# A nanobody against the copper chaperone CopZ

The target was CopZ from Actinomycetes, a small copper chaperone. The site spanned a helix bearing both nonpolar and acidic side chains, the neighbouring strands and their adjoining loops.

Target sequence: MGQTVTRTFTVEGMHCASCGMLIDDALEDLDGVTSSATSLRAGQARVDLDPDRCTPDDVIAAIAEAGYTARLAPQ

Starting nanobody: QVQLQQSGGGLVQAGGSLRLSCAASGRIDYIEVTGWFRQAPGKEREFVGGIDSRDGSTTYADSVRGRFTISRDDAKATVYLQMNSLKPEDTAVYYCATTAPVREGSDIPLRRIWGQGTQVTVSS

Structure prediction before any mutation:
């Protein structure tokens, strides 16, 4: 039973009301992600994940596959 | 902190119309976007459309464009999905969702909040 931690990512390329919800849907399908909340206004996604099952690079890759660019935000 | 209560839905003949409602309560001033999703039996959940809380702009999936319209009533904190020209393939459980703060405070984590779901069945 792993720990859930919160990681914040900056996200570029979001220009529509649905962009954040599409990202959240894609991220919540990832193994190890329990929830995601993406804000268009903030340009960020806050992701709750199990670090033993999902790395920041896995999140970045999933966002890239959805058509956006992400990087892990400074802590 | 934010709750979404859905209403509407039901059984309708192909070609018919229904309006779904998604009423928000709690800290609604932080809602950025409200979206509609649907999930048919044995299929993955799919995005239907969304509305930006600030400027009212809307986005629709290609499968519903021209047939579904999203609108809002700010006084009631309610978002509507008007579904016209319904087809049997529109049969699904429909969910509304929003991104909102989990709790009050200066350090507010965001999360996605879901309504309880409502069944729409379109008979041929």
């Amino acid at each position: 039973m792993g720990q859930t931690v919160t990681r914040t990512f900056t996200v570029e390329g979001m220009h529509c009301a649905s962009c954040g919800m599409l990202i959240d849907d894609a991220l919540e399908d990832l193994d190890g992600v329990t929830s995601s909340a993406t804000s268009l206004r903030a340009g960020q996604a806050r992701v709750d994940l199990d670090p033993d099952r999902c790395t920041p690079d896995d999140v970045i890759a999933a966002i890239a596959e959805a058509g956006y660019t992400a990087r892990l935000a400074p802590q | 902190q934010v709750q979404l209560q859905q209403s509407g839905g039901g059984l309708v003949q192909a070609g018919g119309s229904l309006r779904l409602s998604c009423a928000a309560s709690g800290r609604i001033d932080y809602i950025e976007v409200t979206g509609w999703f649907r999930q048919a039996p044995g299929k993955e959940r799919e995005f239907v459309g969304g509305i930006d809380s600030r400027d009212g702009s809307t986005t629709y999936a290609d499968s519903v464009r021209g047939r579904f319209t999203i609108s809002r009533d700010d006084a009631k904190a309610t978002v509507y999905l008007q579904m016209n020209s319904l087809k049997p393939e529109d049969t699904a459980v429909y969910y509304c969702a929003t991104t909102a703060p989990v709790r009050e405070g200066s350090d507010i984590p965001l999360r996605r909040i879901w309504g309880q779901g409502t069944q729409v069945t379109v008979s041929s």

None of these binders was made or assayed, and all structures and outcomes were computed. Numbering runs sequentially along each chain and follows no antibody scheme. Each trial altered the incumbent, the best binder up to that point, and was judged against it.

## 1. V33T+R54F

Binder Val33, in CDR1, lay against target Ala17 and Met21, while Arg54 in CDR2 grazed target Leu40. With both changes in place, the model suggested weaker binding, and the starting design was retained. The variant had no reliable placement, so its contacts could not explain the loss.

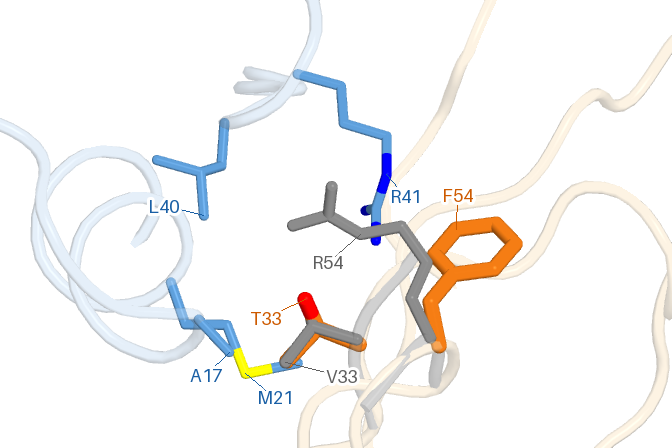
V33T+R54F near target Ala17, Met21, Leu40 and Arg41, with old side chains gray, new ones orange and target residues blue. The close-ups each come from a single predicted structure, whose polar contacts are dashed; the description keeps to bonds found in a majority of the models.

## 2. G35N+D52E+P109R

Asp52 in CDR2 rested on target Ala17, while Gly35 in CDR1 and Pro109 in CDR3 brushed target Met21 and Arg46, respectively. Given these changes, binding was expected to diminish, and they were dropped. No dependable pose emerged. Every replacement was larger, so crowding was one possible cause.

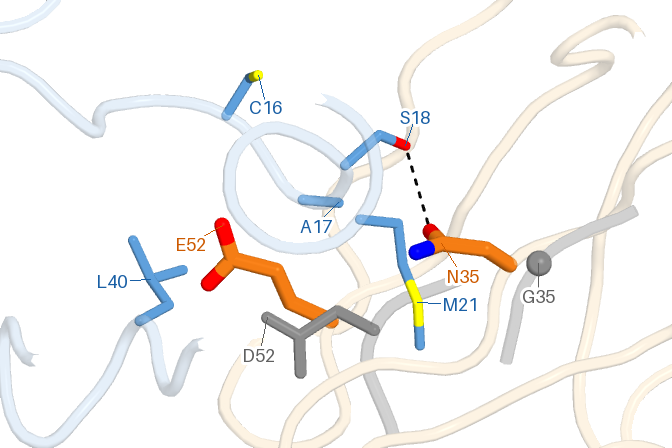
D52E+G35N near target Cys16, Ala17, Ser18, Met21 and Leu40.

## 3. E32T+T34M+L110M

Glu32 in CDR1 hydrogen-bonded to target Ser39 and the backbone of Leu40 and Arg41. Binder Thr34 skimmed target Met21, and Leu110 in CDR3 leaned on target Arg46. The computed verdict was detrimental, and the incumbent stayed. The pose was uncertain; threonine may have been too short to keep the glutamate's bonds, but that change was not isolated.

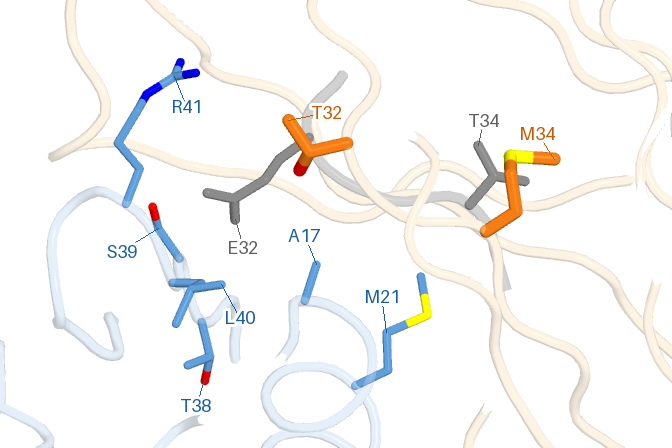
E32T+T34M near target Ala17, Met21 and Thr38 through Arg41.

## 4. E32Q+P109D+R111W

Binder Glu32 engaged target Ser39 through Arg41, whereas Pro109 and Arg111 in CDR3 scarcely reached target Arg46 and Ala37, respectively. Following these changes, the nanobody was predicted to bind less tightly and was set aside. Each change altered a charge, and without a trustworthy pose none could be singled out.

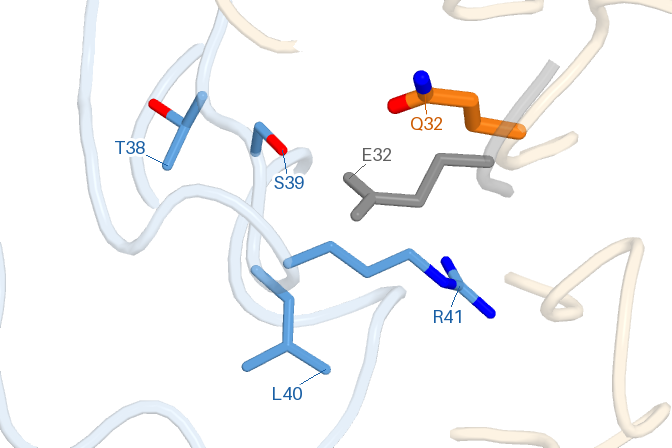
E32Q beside target Thr38, Ser39, Leu40 and Arg41.

## 5. T99I+P101W+R112Q

In CDR3, Thr99 touched target Ala37 and Pro101 had no steady partner. Binder Arg112 lay against target Asp24 and formed salt bridges with Asp25 and Glu28. Taken together, the changes strongly favored predicted binding, and the variant became the incumbent.

Binder Ile99 and Gln112 both met target Ala37, Trp101 reached target Ala42, and the unchanged Leu110 gained target Thr38. Added nonpolar surface may have outweighed the lost salt bridges, which often contribute little when exposed to water. The credit belonged to the combination.

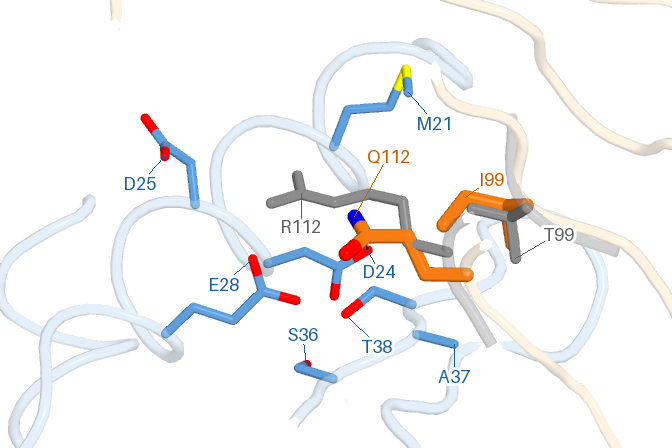
R112Q+T99I near target Met21, Asp24, Asp25, Glu28 and Ser36 through Thr38.

## 6. Y30F

Tyr30 in CDR1 had no persistent contact with the target. Predicted binding after removal of its hydroxyl was about the same, so tyrosine stayed. The new phenylalanine lay against target Arg41, a reminder that an added contact need not bring a gain.

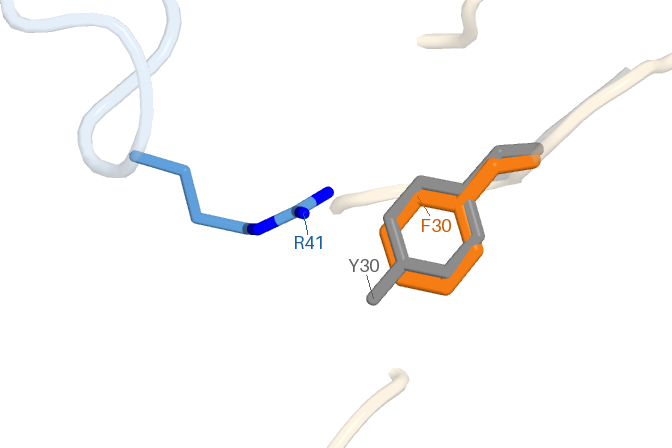
Y30F beside target Arg41.

## 7. E32R+T98I+P109Y

Binder Glu32 still hydrogen-bonded to target Ser39 and the adjoining backbone, while Thr98 and Pro109 in CDR3 grazed target Met21 and Arg46, respectively. With these changes in place, modelled binding was far worse, and the incumbent held. No convincing pose was found. An arginine near target Arg41 could have been repelled, although either other change might also have hurt.

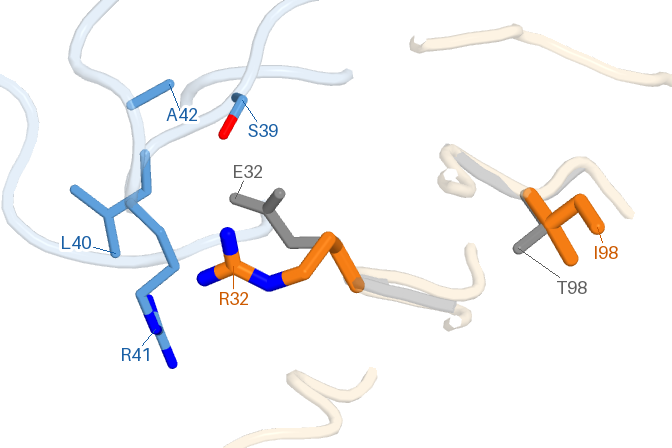
E32R+T98I laid onto the incumbent's pose, with target Ser39, Leu40, Arg41 and Ala42.

## 8. Q112F

Binder Gln112 rested on target Ala37. Given phenylalanine there, binding was expected to improve, and the change was carried forward.

The ring spanned target Met21, Asp24, Glu28 and Ala37, and binder Ile99 gained target Gly20 and Met21. Framework Arg45 exchanged a salt bridge to target Glu28 for one to Asp29. Binder Glu32 lost its bond to the backbone of target Arg41, and binder Thr59 left target Ser18. The ring probably covered nonpolar surface between helix and strand, to which even acidic residues contribute through their methylene groups.

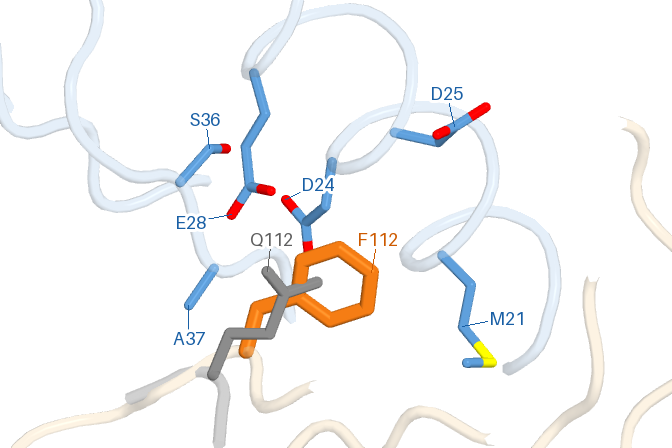
Q112F among target Met21, Asp24, Asp25, Glu28, Ser36 and Ala37.

## 9. T98W

Binder Thr98 made only glancing contact with target Met21. The computed verdict on tryptophan was strongly detrimental, and threonine stayed. The variant could not be placed with confidence. A lightly touching residue need not have spare room beside it, and the indole may have disturbed the base of CDR3.

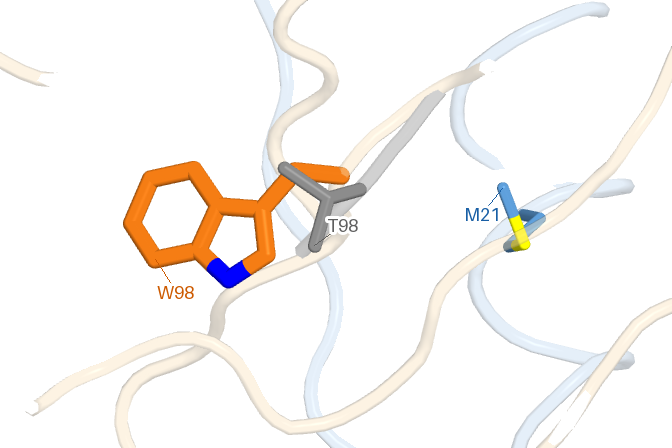
T98W laid onto the incumbent's pose beside target Met21.

## 10. E32Q

Binder Glu32 now combined a hydrogen bond to target Ser39 with a salt bridge to Arg41. Following the change, the nanobody was predicted to bind far less tightly, so glutamate was kept.

Gln32 merely brushed target Thr38 and Ser39, while binder Ile99 lost target Thr38 and Phe112 lost target Ala37. Because glutamine has nearly the shape of glutamate, the result pointed to the charged carboxylate as an anchor.

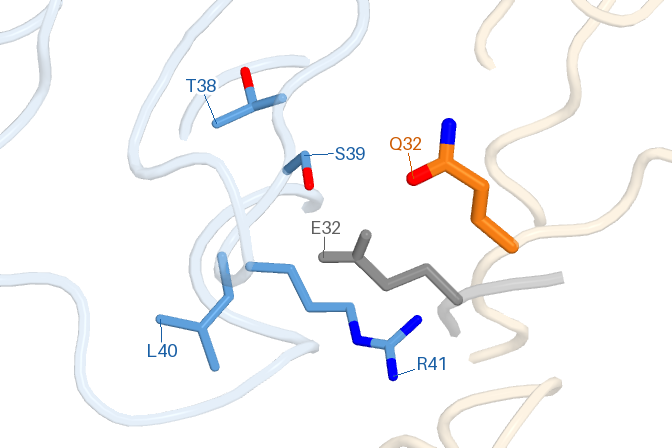
E32Q near target Thr38, Ser39, Leu40 and Arg41.

## 11. F112W

Binder Phe112 covered target Met21, Asp24, Glu28 and Ala37. Taken on its own, the larger ring strongly disfavored predicted binding and was rejected.

Trp112 gained hydrogen bonds to target Asp24 and the Ser36 backbone but lost Glu28. In the framework, Phe37, Arg45 and Phe47 lost target Asp25, Asp29 and Ser18, respectively, and Glu44 approached the like-charged target Asp29. The indole may have shifted the whole binder, at a cost its new bonds could not repay.

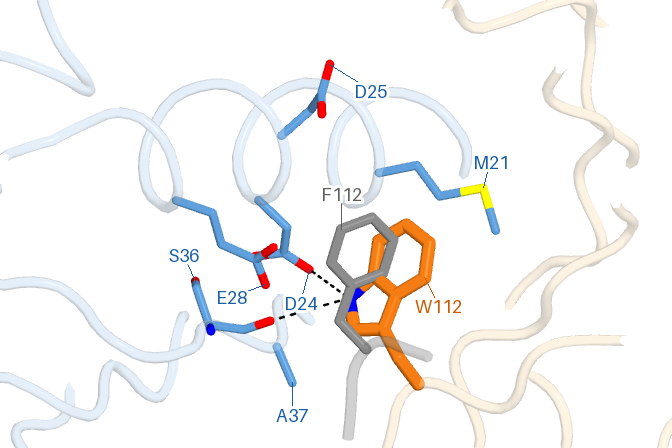
F112W among target Met21, Asp24, Asp25, Glu28, Ser36 and Ala37.

## 12. A97M

Ala97, at the start of CDR3, only just reached target Met21. Predicted binding after the change was greatly reduced, and alanine remained. There was no reliable pose to interpret, although the long side chain may have lacked room.

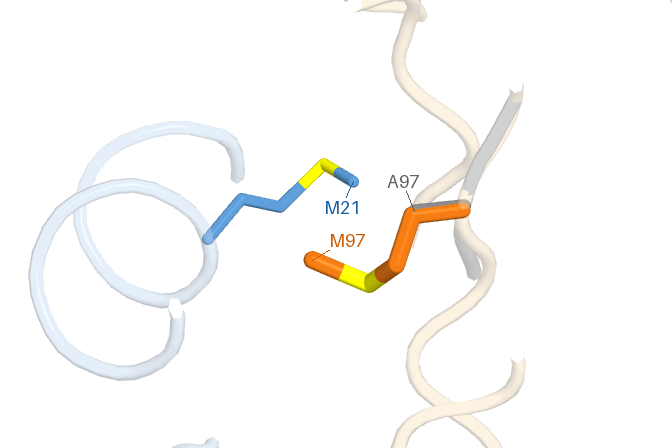
A97M laid onto the incumbent's pose beside target Met21.

## 13. V33T

Binder Val33 sat against target Ala17 and Met21. With threonine in place, the model suggested weaker binding, and valine was retained. Thr33 kept the same partners, and binder Thr59 regained target Ser18, so lost contacts were not the explanation. Burying a hydroxyl against nonpolar side chains probably carried a desolvation cost.

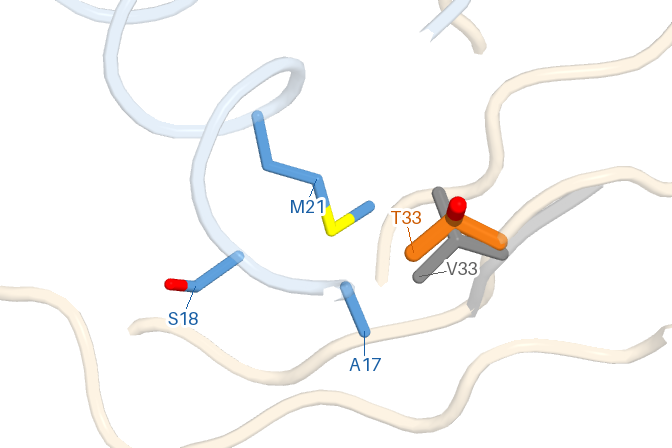
V33T beside target Ala17, Ser18 and Met21.

## 14. I99F

Binder Ile99 fitted against target Gly20, Met21 and Thr38. Given phenylalanine there, binding was expected to fall sharply, and the incumbent stood. No settled pose resulted. A rigid ring was perhaps too large for the space between helix and strand.

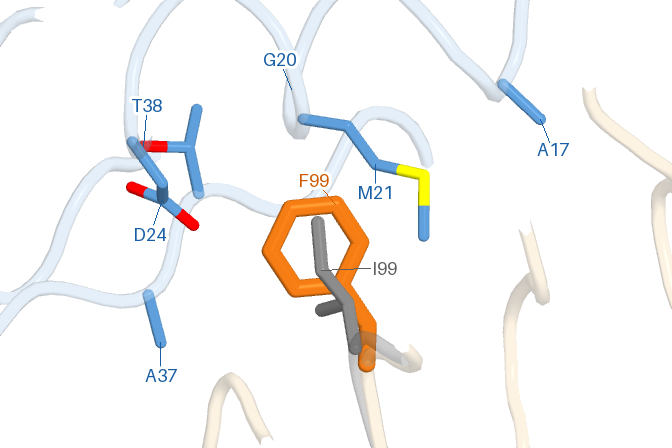
I99F near target Ala17, Gly20, Met21, Asp24, Ala37 and Thr38.

## 15. F112R

This change restored the original arginine where binder Phe112 contacted target Met21, Asp24, Glu28 and Ala37. The computed verdict was strongly detrimental, and phenylalanine stayed.

Arg112 still touched target Asp24 and Ala37, formed a salt bridge with Glu28 and hydrogen-bonded to the Met21 backbone. However, binder Ile99 traded target Gly20 and Thr38 for Ala37, and binder Arg45 lost target Asp29. Despite its acidic rim, this patch seemed to reward nonpolar fit over charge pairing.

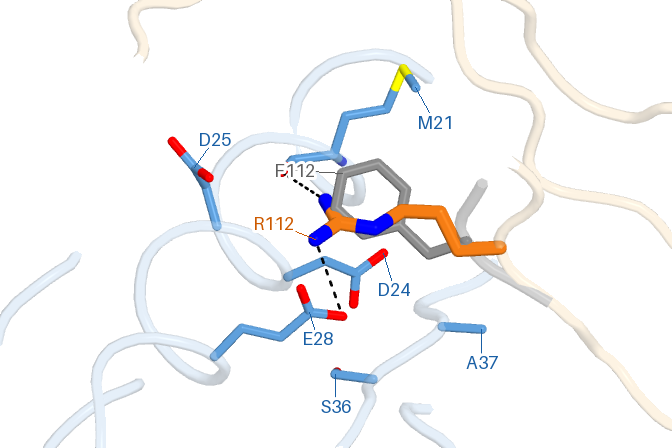
F112R among target Met21, Asp24, Asp25, Glu28, Ser36 and Ala37.

## 16. L110K

Binder Leu110 lay along the target strand at Ala37, Thr38 and Ser39. Following the change, the nanobody was predicted to bind far less tightly and was discarded. Its placement was unresolved, but lysine would plausibly have been costly to bury against this uncharged stretch.

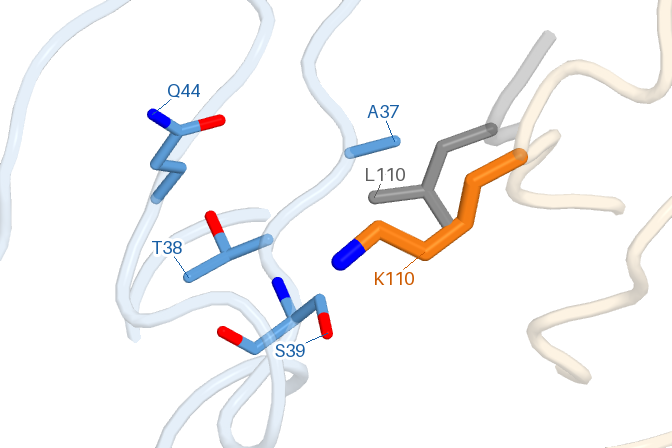
L110K laid onto the incumbent's pose, with target Ala37, Thr38, Ser39 and Gln44.

## 17. I99L

Binder Ile99 bridged target Gly20 and Met21 on the helix and Thr38 on the strand. Taken on its own, the switch to leucine disfavored predicted binding and was not kept. Leu99 held the helix contacts but met target Ala37 instead of Thr38. Since the side chains are isomers, the position of the branch probably mattered.

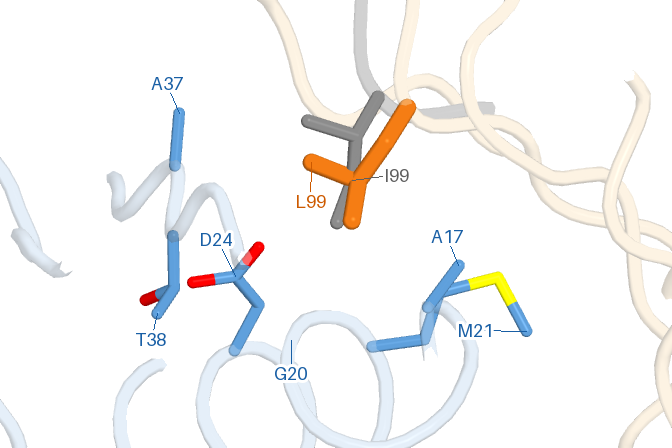
I99L near target Ala17, Gly20, Met21, Asp24, Ala37 and Thr38.

## 18. R54S+I99D+F112I

Binder Arg54 lay against the like-charged target Arg41, while binder Ile99 and Phe112 covered target Met21 and its surroundings. Predicted binding after these changes was greatly reduced, leaving the incumbent in place.

Ser54 hardly reached target Arg41, Asp99 sat near the like-charged target Asp24, and Ile112 kept only that same aspartate. Binder Arg45 also lost target Asp29. Lost packing and new repulsion likely outweighed any relief from removing the arginine.

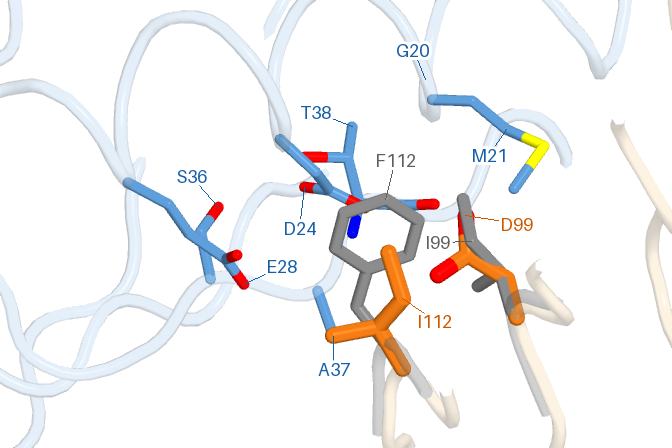
F112I+I99D near target Gly20, Met21, Asp24, Glu28 and Ser36 through Thr38.

## 19. D52T

Binder Asp52 touched target Ala17 and formed a salt bridge with Arg41. With threonine in place, modelled binding was worse, and aspartate was kept. Thr52 preserved only the contact with target Ala17, suggesting that the negative charge had been useful.

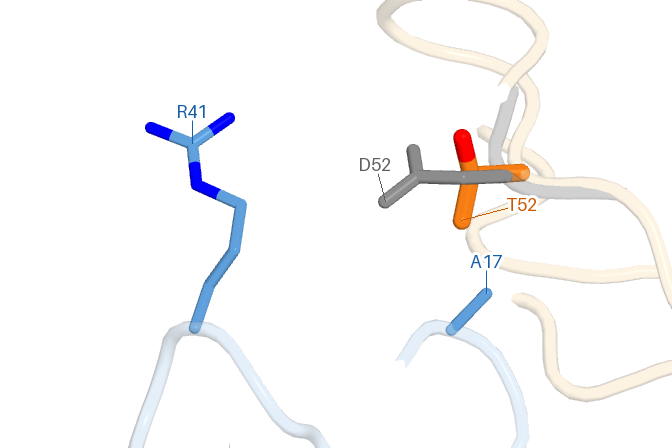
D52T beside target Ala17 and Arg41.

## The final design

The best design came from trial 8 and carried T99I+P101W+R112F relative to the start. It was predicted to bind far better than the starting nanobody, with a confidently modelled interface.

Final sequence: QVQLQQSGGGLVQAGGSLRLSCAASGRIDYIEVTGWFRQAPGKEREFVGGIDSRDGSTTYADSVRGRFTISRDDAKATVYLQMNSLKPEDTAVYYCATIAWVREGSDIPLRFIWGQGTQVTVSS

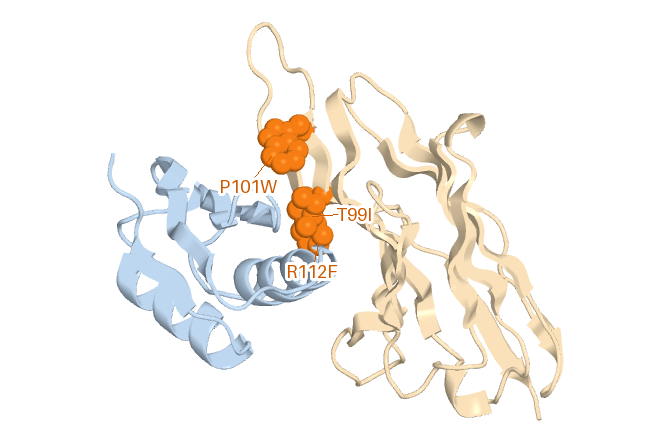
The final complex, with the target pale blue, the binder pale orange and side chains that differ from the start as orange spheres.

## What CopZ wanted from a binder

The predictions favored closely fitted nonpolar side chains over target Met21 and the strand from Ala37 to Ser39. On the binder, these were phenylalanine at 112, isoleucine at 99, leucine at 110 and valine at 33. Binder Trp101 was never tested alone, so its contribution remained unknown.

Near target Arg41 they favored carboxylates at binder positions 32 and 52, with Glu32 also bonding to target Ser39. Framework Phe37, Arg45, Phe47 and Trp114 lined the target helix in the final model but were never varied.

The predictions argued against neutralizing those carboxylates, putting polar or charged groups into the nonpolar patch, and adding bulk at binder positions 97 and 98 or beyond Ile99 and Phe112. At position 112, neither extra hydrogen bonds nor a salt bridge made up for the loss of the phenyl ring.